# Fitting a minibinder to a CheX-like domain

A site built from strands and loops poses two chemical problems. Its nonpolar side chains offer surface to bury, while its exposed backbone groups need new partners if a binder displaces their water. Here the site belonged to a chemotaxis phosphatase CheX-like domain-containing protein from Desulfobulbaceae.

Target sequence: MTERDIEVFIDGIKHYFRTSTEIDIVVETPYLISADEISVNDYTGIIGISGERKGFVLVTAPTVMLRYLVLSLGEKAVTPDLVHDVIGEVANTISGNARRSFGPGFMISVPLIVQGQPERIGAAKDTNGYVIPSRWNTFPFQLVVSLQ

Starting 67-residue minibinder: HNKVPPKKAIAALKQAVKDGNDPLIELIIIVVLRYLPDNPDVIDEALDILKKAGLDKFYEILKKGRN

The predicted pose of the binder on its target:
């Protein structure tokens, strides 16, 4: 996975929040992580990547950030179901934006949505990813990407 | 507590195995399935999927992670 690949996801994050909200996201310095060191927040959306590249996109955020995001998208009432679903929509849209740069051989799955934190995380053997940390409306938002 | 639909987790694992998507397989077994520690049937199904696919490395990771 190259610096150019990471820049595609940084641009995708920035584009999503600029076009969907009135508040720009501040993207912080990406860093390498192993999969067993992935830190998850209250909600996590996971997209599988297949085709010419293989891997995943994972986004994670606290409930409060997602409540503000739901309101910023034009919803009048914020329900747990809307909060649950919006993290998957964020994952899907950012990955779809990345597809414009990687081309039609970059296939994305439907999102798998996970709520909460696991009691423990297993040991990673071979998988490394890049964490793209960011802050939106003062709240943390994190994308983890692994592409072969 | 933690909420992930067991059927969706298994479906995601099956698709990742079919696609040869090793990074996603590892993510599922080290992160996603850890949200389901009280679901031994789901863990046994995941182990069977990995064994039948010949993915012994991932099988051993998941097997060692269950208590």
């Amino acid at each position: 996975m190259t610096e150019r690949d990471i820049e595609v996801f940084i641009d995708g994050i920035k584009h999503y929040f600029r076009t969907s909200t009135e508040i720009d996201i501040v993207v912080e310095t990406p860093y390498l992580i192993s999969a067993d060191e992935i830190s998850v927040n209250d909600y996590t959306g996971i997209i599988g990547i297949s085709g010419e590249r293989k891997g995943f996109v994972l986004v994670t955020a606290p409930t409060v950030m997602l409540r503000y995001l739901v309101l910023s998208l034009g919803e009048k009432a914020v329900t747990p179901d809307l909060v649950h679903d919006v993290i998957g929509e964020v994952a899907n849209t950012i990955s779809g934006n990345a597809r414009r740069s990687f081309g039609p051989g970059f296939m994305i799955s439907v999102p798998l949505i996970v709520q909460g934190q696991p009691e423990r995380i297993g040991a990673a053997k071979d998988t490394n990813g890049y964490v793209i940390p960011s802050r939106w409306n003062t709240f943390p938002f994190q994308l983890v990407v692994s592409l072969q | 507590h933690n909420k992930v639909p067991p059927k969706k987790a298994i479906a995601a694992l099956k698709q990742a195995v079919k696609d040869g998507n090793d990074p996603l397989i590892e993510l599922i077994i080290i992160v996603v399935l850890r949200y389901l520690p009280d679901n031994p049937d789901v863990i046994d199904e995941a182990l069977d999927i990995l064994k039948k696919a010949g993915l012994d490395k991932f099988y051993e990771i998941l097997k060692k992670g269950r208590n």

All structures and binding effects came from calculation rather than experiment. Each round made one substitution in the binder that stood as the running best.

## Round 1: Tyr35Ile

Tyr35, in the binder's second helix, lay along target residues Val114 to Pro118 and hydrogen-bonded to the Gly116 backbone. The Tyr35Ile form was predicted to grip the target about as tightly. Isoleucine lost that bond but kept most of the packing, which apparently sufficed. The starting design remained the running best.

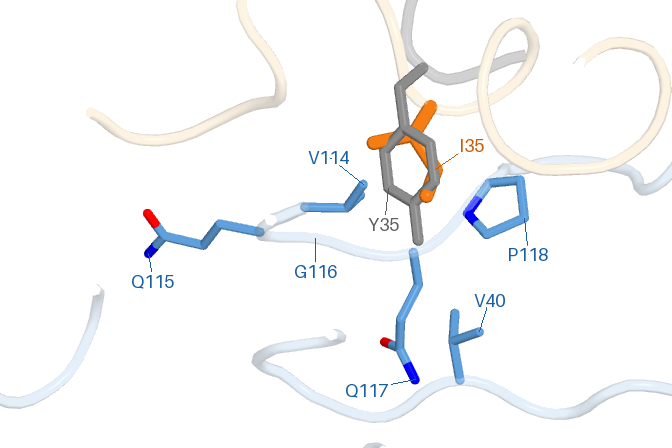
Tyr35Ile beside target Val40 and Val114 to Pro118, with the old side chain gray, the new one orange and target residues blue. These views use one predicted model apiece and draw its polar contacts as dashes; some don't hold up in repeat predictions, and the text doesn't count them.

## Round 2: Glu26Lys

Glu26, in the same helix, hydrogen-bonded to the target backbone from Lys125 to Thr127 and to the Thr127 side chain. Glu26Lys made for an essentially unchanged binder in the prediction and was not kept. Lysine formed a salt bridge with target Asp126, perhaps offsetting the lost bonds.

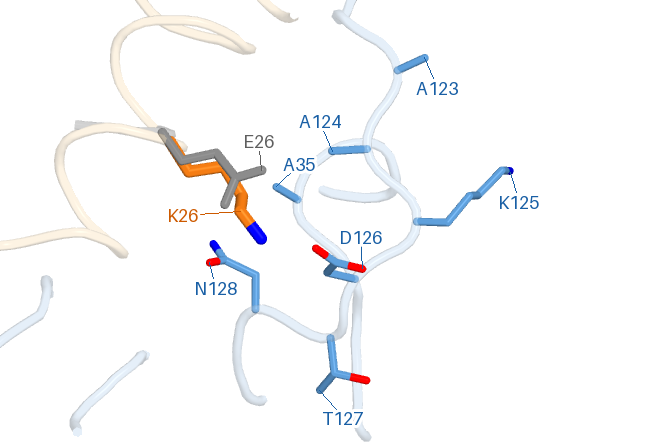
Glu26Lys with target Ala35 and Ala123 to Asn128.

## Round 3: Val32Asp

The binder's Val32, also in the second helix, rested against target Leu112. Once Val32Asp was made, the computed interaction was severely undermined. Aspartate only grazed target Leu112 and Val114, and probably paid heavily for bringing a charge into nonpolar surroundings.

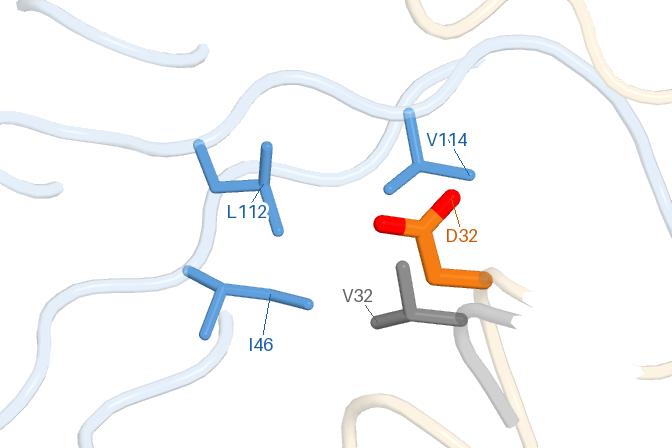
Val32Asp with target Ile46, Leu112 and Val114.

## Round 4: Gly20Gln

Gly20, in a binder loop, only brushed target Lys54. The Gly20Gln form was expected to hold about as tightly and was set aside. Glutamine made the same marginal contact, suggesting that its side chain added little.

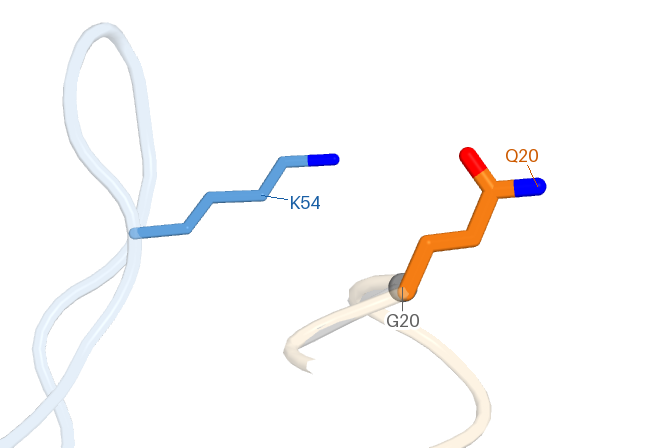
Gly20Gln with target Lys54.

## Round 5: Pro37Leu

Pro37, in the loop after the binder's second helix, had no lasting contact with the target. Pro37Leu made for a worse predicted binder. Leucine found no partner either, so the contacts did not explain the loss.

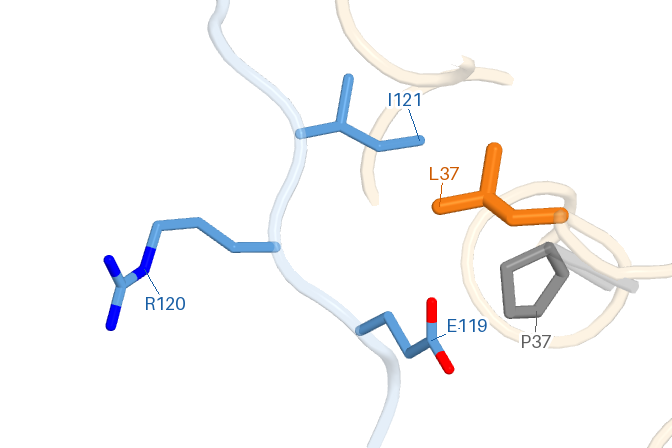
Pro37Leu with target Glu119, Arg120 and Ile121.

## Round 6: Ile61Val

Ile61, in the binder's fourth helix, just reached target Ala123. With Ile61Val, the modelled interaction was weakened. Valine skimmed target Ala124 instead, a shift too small to account clearly for the result.

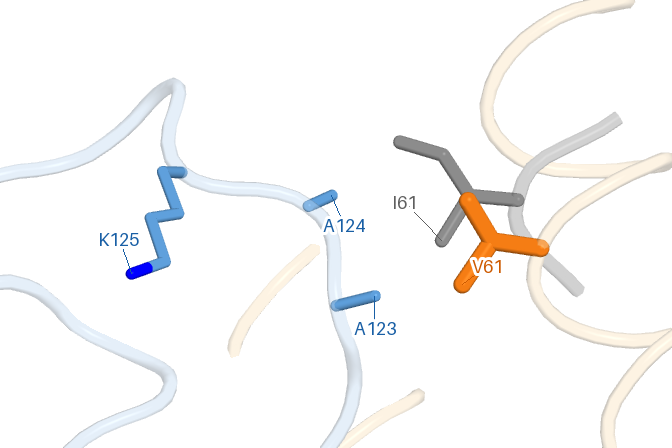
Ile61Val with target Ala123, Ala124 and Lys125.

## Round 7: Val4Trp

Val4, in the binder's opening loop, leaned on target Val114. The Val4Trp form was predicted to grip less tightly. Tryptophan made no stable contact, and binder Lys3 lost its backbone hydrogen bond to target Gln115. The bulky ring may have displaced the loop.

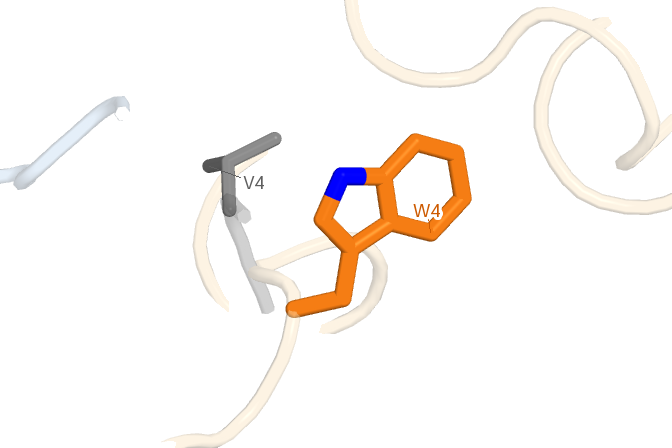
Val4Trp, with the old binder overlaid on the new pose and no target residue near enough to draw.

## Round 8: Tyr35Val

The binder's Tyr35 still spanned target Val114 to Pro118. Tyr35Val made for a comparable binder by calculation, and tyrosine stayed. Valine touched target Val114, Gln117 and Pro118, suggesting that even a small nonpolar group could serve.

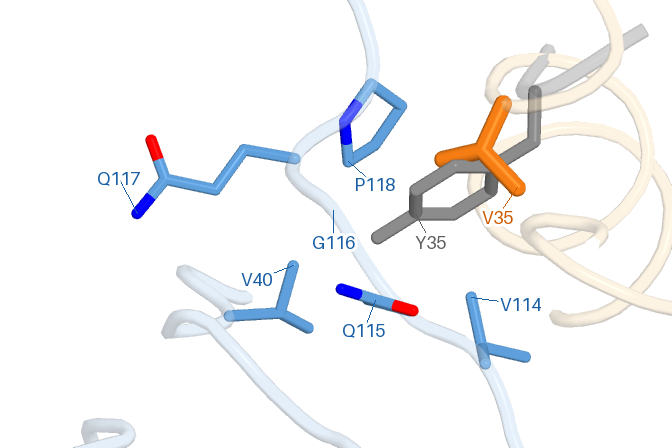
Tyr35Val with target Val40 and Val114 to Pro118.

## Round 9: Leu27Ser

Leu27 reached from the binder's second helix to Ile46, Phe56 and Leu58 on the target's strands. Once Leu27Ser was made, the predicted interaction was greatly weakened. Of those partners serine retained only Phe56. Being short and polar, it probably left this hydrophobic patch poorly covered.

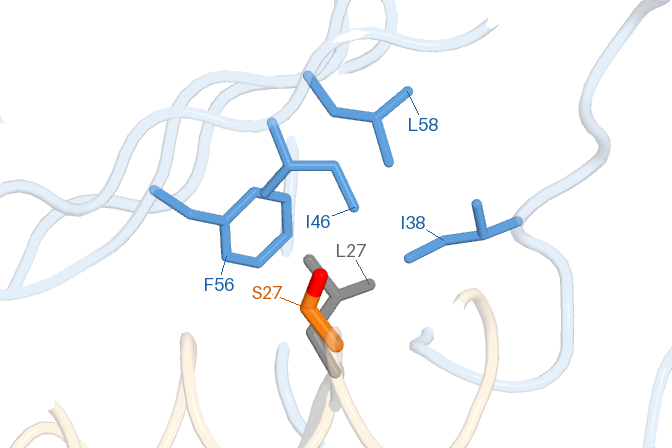
Leu27Ser with target Ile38, Ile46, Phe56 and Leu58.

## Round 10: Pro5Ala

Pro5, in the binder's opening loop, made glancing contact with target Ile113. The Pro5Ala form was predicted to grip more tightly and became the running best. Alanine had no persistent target contact, so packing offered no explanation. Removing proline's ring may have let the loop settle more favorably.

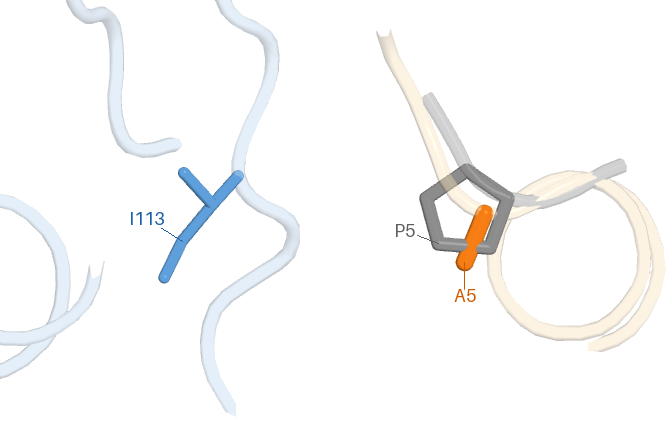
Pro5Ala with target Ile113.

## Round 11: Leu27Val

In the new running best, Leu27 still covered target Ile46, Phe56 and Leu58. Leu27Val made for a poorer binder in the model. Valine kept the first two contacts but missed Leu58, implying that reach mattered as well as hydrophobicity.

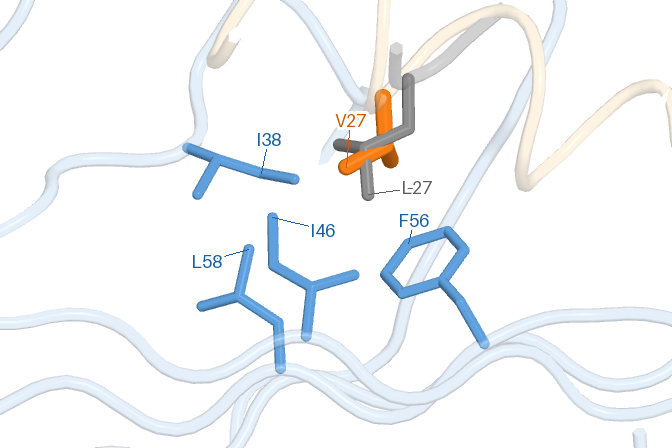
Leu27Val with target Ile38, Ile46, Phe56 and Leu58.

## Round 12: Ile30Gly

Ile30, in the binder's second helix, touched target Ala35, Asp36, Gly122 and Ala124, sharing a backbone hydrogen bond with Gly122. Once Ile30Gly was made, the computed interaction was strengthened, and the substitution joined Pro5Ala in the running best.

Glycine itself hardly met the target, but binder Leu27, Arg34 and Tyr35 now all pressed against target Ile121. Binder Pro23 and Glu26 also gained packing with target Thr127 and Asp126, respectively. Glycine usually destabilizes a helix, but here removing a side chain probably let the target loop fit more closely against the neighboring residues.

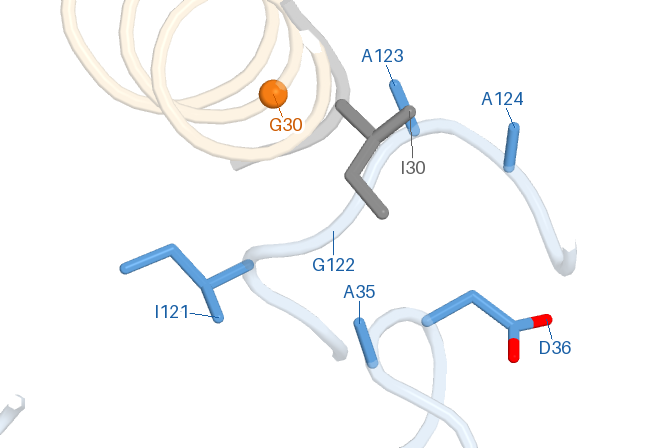
Ile30Gly with target Ala35, Asp36 and Ile121 to Ala124.

## Round 13: Tyr35Asn

The binder's Tyr35 now contacted target Val114, Gln115, Gly116, Pro118 and Ile121. The Tyr35Asn form was expected to grip less tightly. Asparagine made only faint contacts. Since valine had been tolerated, albeit in an earlier design, polarity was a likelier cause than size alone.

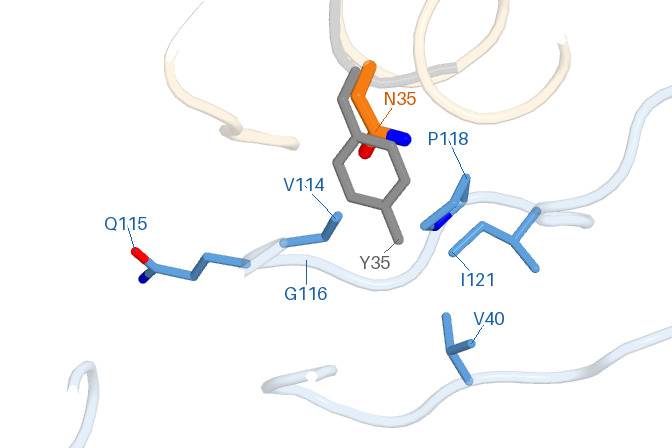
Tyr35Asn with target Val40, Val114 to Gly116, Pro118 and Ile121.

## Round 14: Arg34Gln

Arg34, in the binder's second helix, lay against target Pro118, Arg120 and Ile121 and hydrogen-bonded to the backbones of Arg120 and Gly122. Arg34Gln made for a binder of similar predicted strength and was not adopted. Glutamine kept the packing without the bonds. Relief of repulsion from target Arg120 may have balanced their loss.

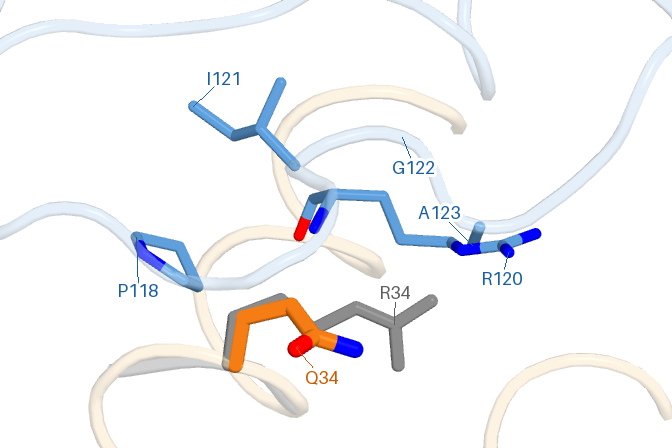
Arg34Gln with target Pro118 and Arg120 to Ala123.

## Round 15: Tyr35Phe

Besides its packing, the binder's Tyr35 still hydrogen-bonded to the backbone of target Gly116. With Tyr35Phe, the modelled interaction was preserved, and the running best stood. Phenylalanine kept the same packing partners without that bond, suggesting that the hydroxyl was dispensable.

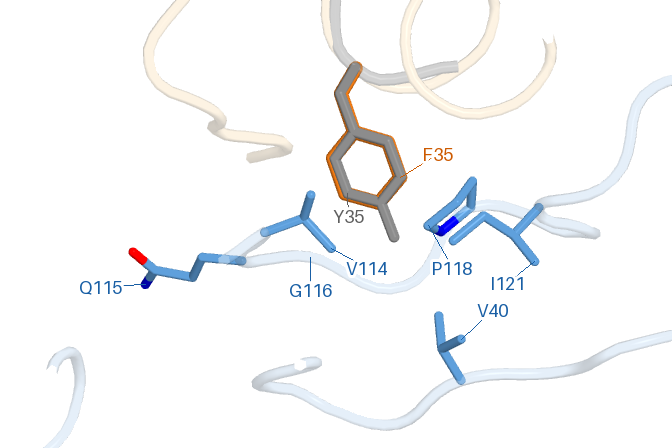
Tyr35Phe with target Val40, Val114 to Gly116, Pro118 and Ile121.

## Round 16: Leu27Met

The binder's Leu27 sat among target Ile46, Phe56, Leu58 and Ile121. The Leu27Met form was predicted to grip about as tightly, so leucine remained. Methionine reached the same residues, consistent with a need for a sufficiently long nonpolar side chain.

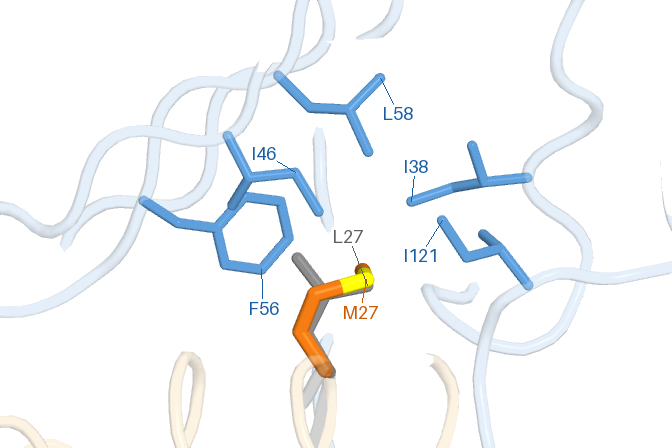
Leu27Met with target Ile38, Ile46, Phe56, Leu58 and Ile121.

## Pro5Ala + Ile30Gly

The best design overall carried Pro5Ala + Ile30Gly. It was predicted to bind far better than the starting design, with a confidently modelled interface.

Final sequence: HNKVAPKKAIAALKQAVKDGNDPLIELIIGVVLRYLPDNPDVIDEALDILKKAGLDKFYEILKKGRN

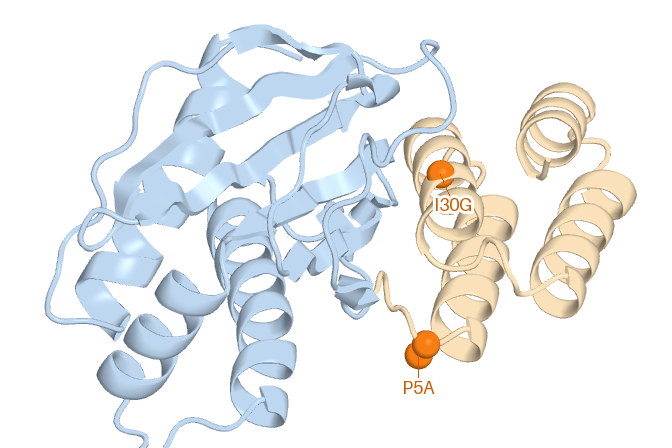
The final complex, with the target pale blue, the binder pale orange and the substituted positions as orange spheres.

## What the target wants from a binder

The predictions favored nonpolar coverage of the target's strands. Binder position 27 needed the reach of leucine or methionine to span target Ile46, Phe56 and Leu58. Position 35 accepted tyrosine, phenylalanine, isoleucine or valine against target Val114 and Pro118. Glycine was preferred to isoleucine at position 30, apparently making room for the loop around target Ile121, and alanine was preferred to proline at position 5.

Binder Lys3, Asn21, Glu26 and Arg34 surrounded this packing with hydrogen bonds to the target backbone, although positions 26 and 34 each tolerated another long polar side chain. The predictions argued against a small polar residue at 27 or 35, valine at 27, aspartate at 32 and tryptophan at 4. They also favored retaining binder Pro37 and Ile61, a reminder that a residue with little direct contact can still matter.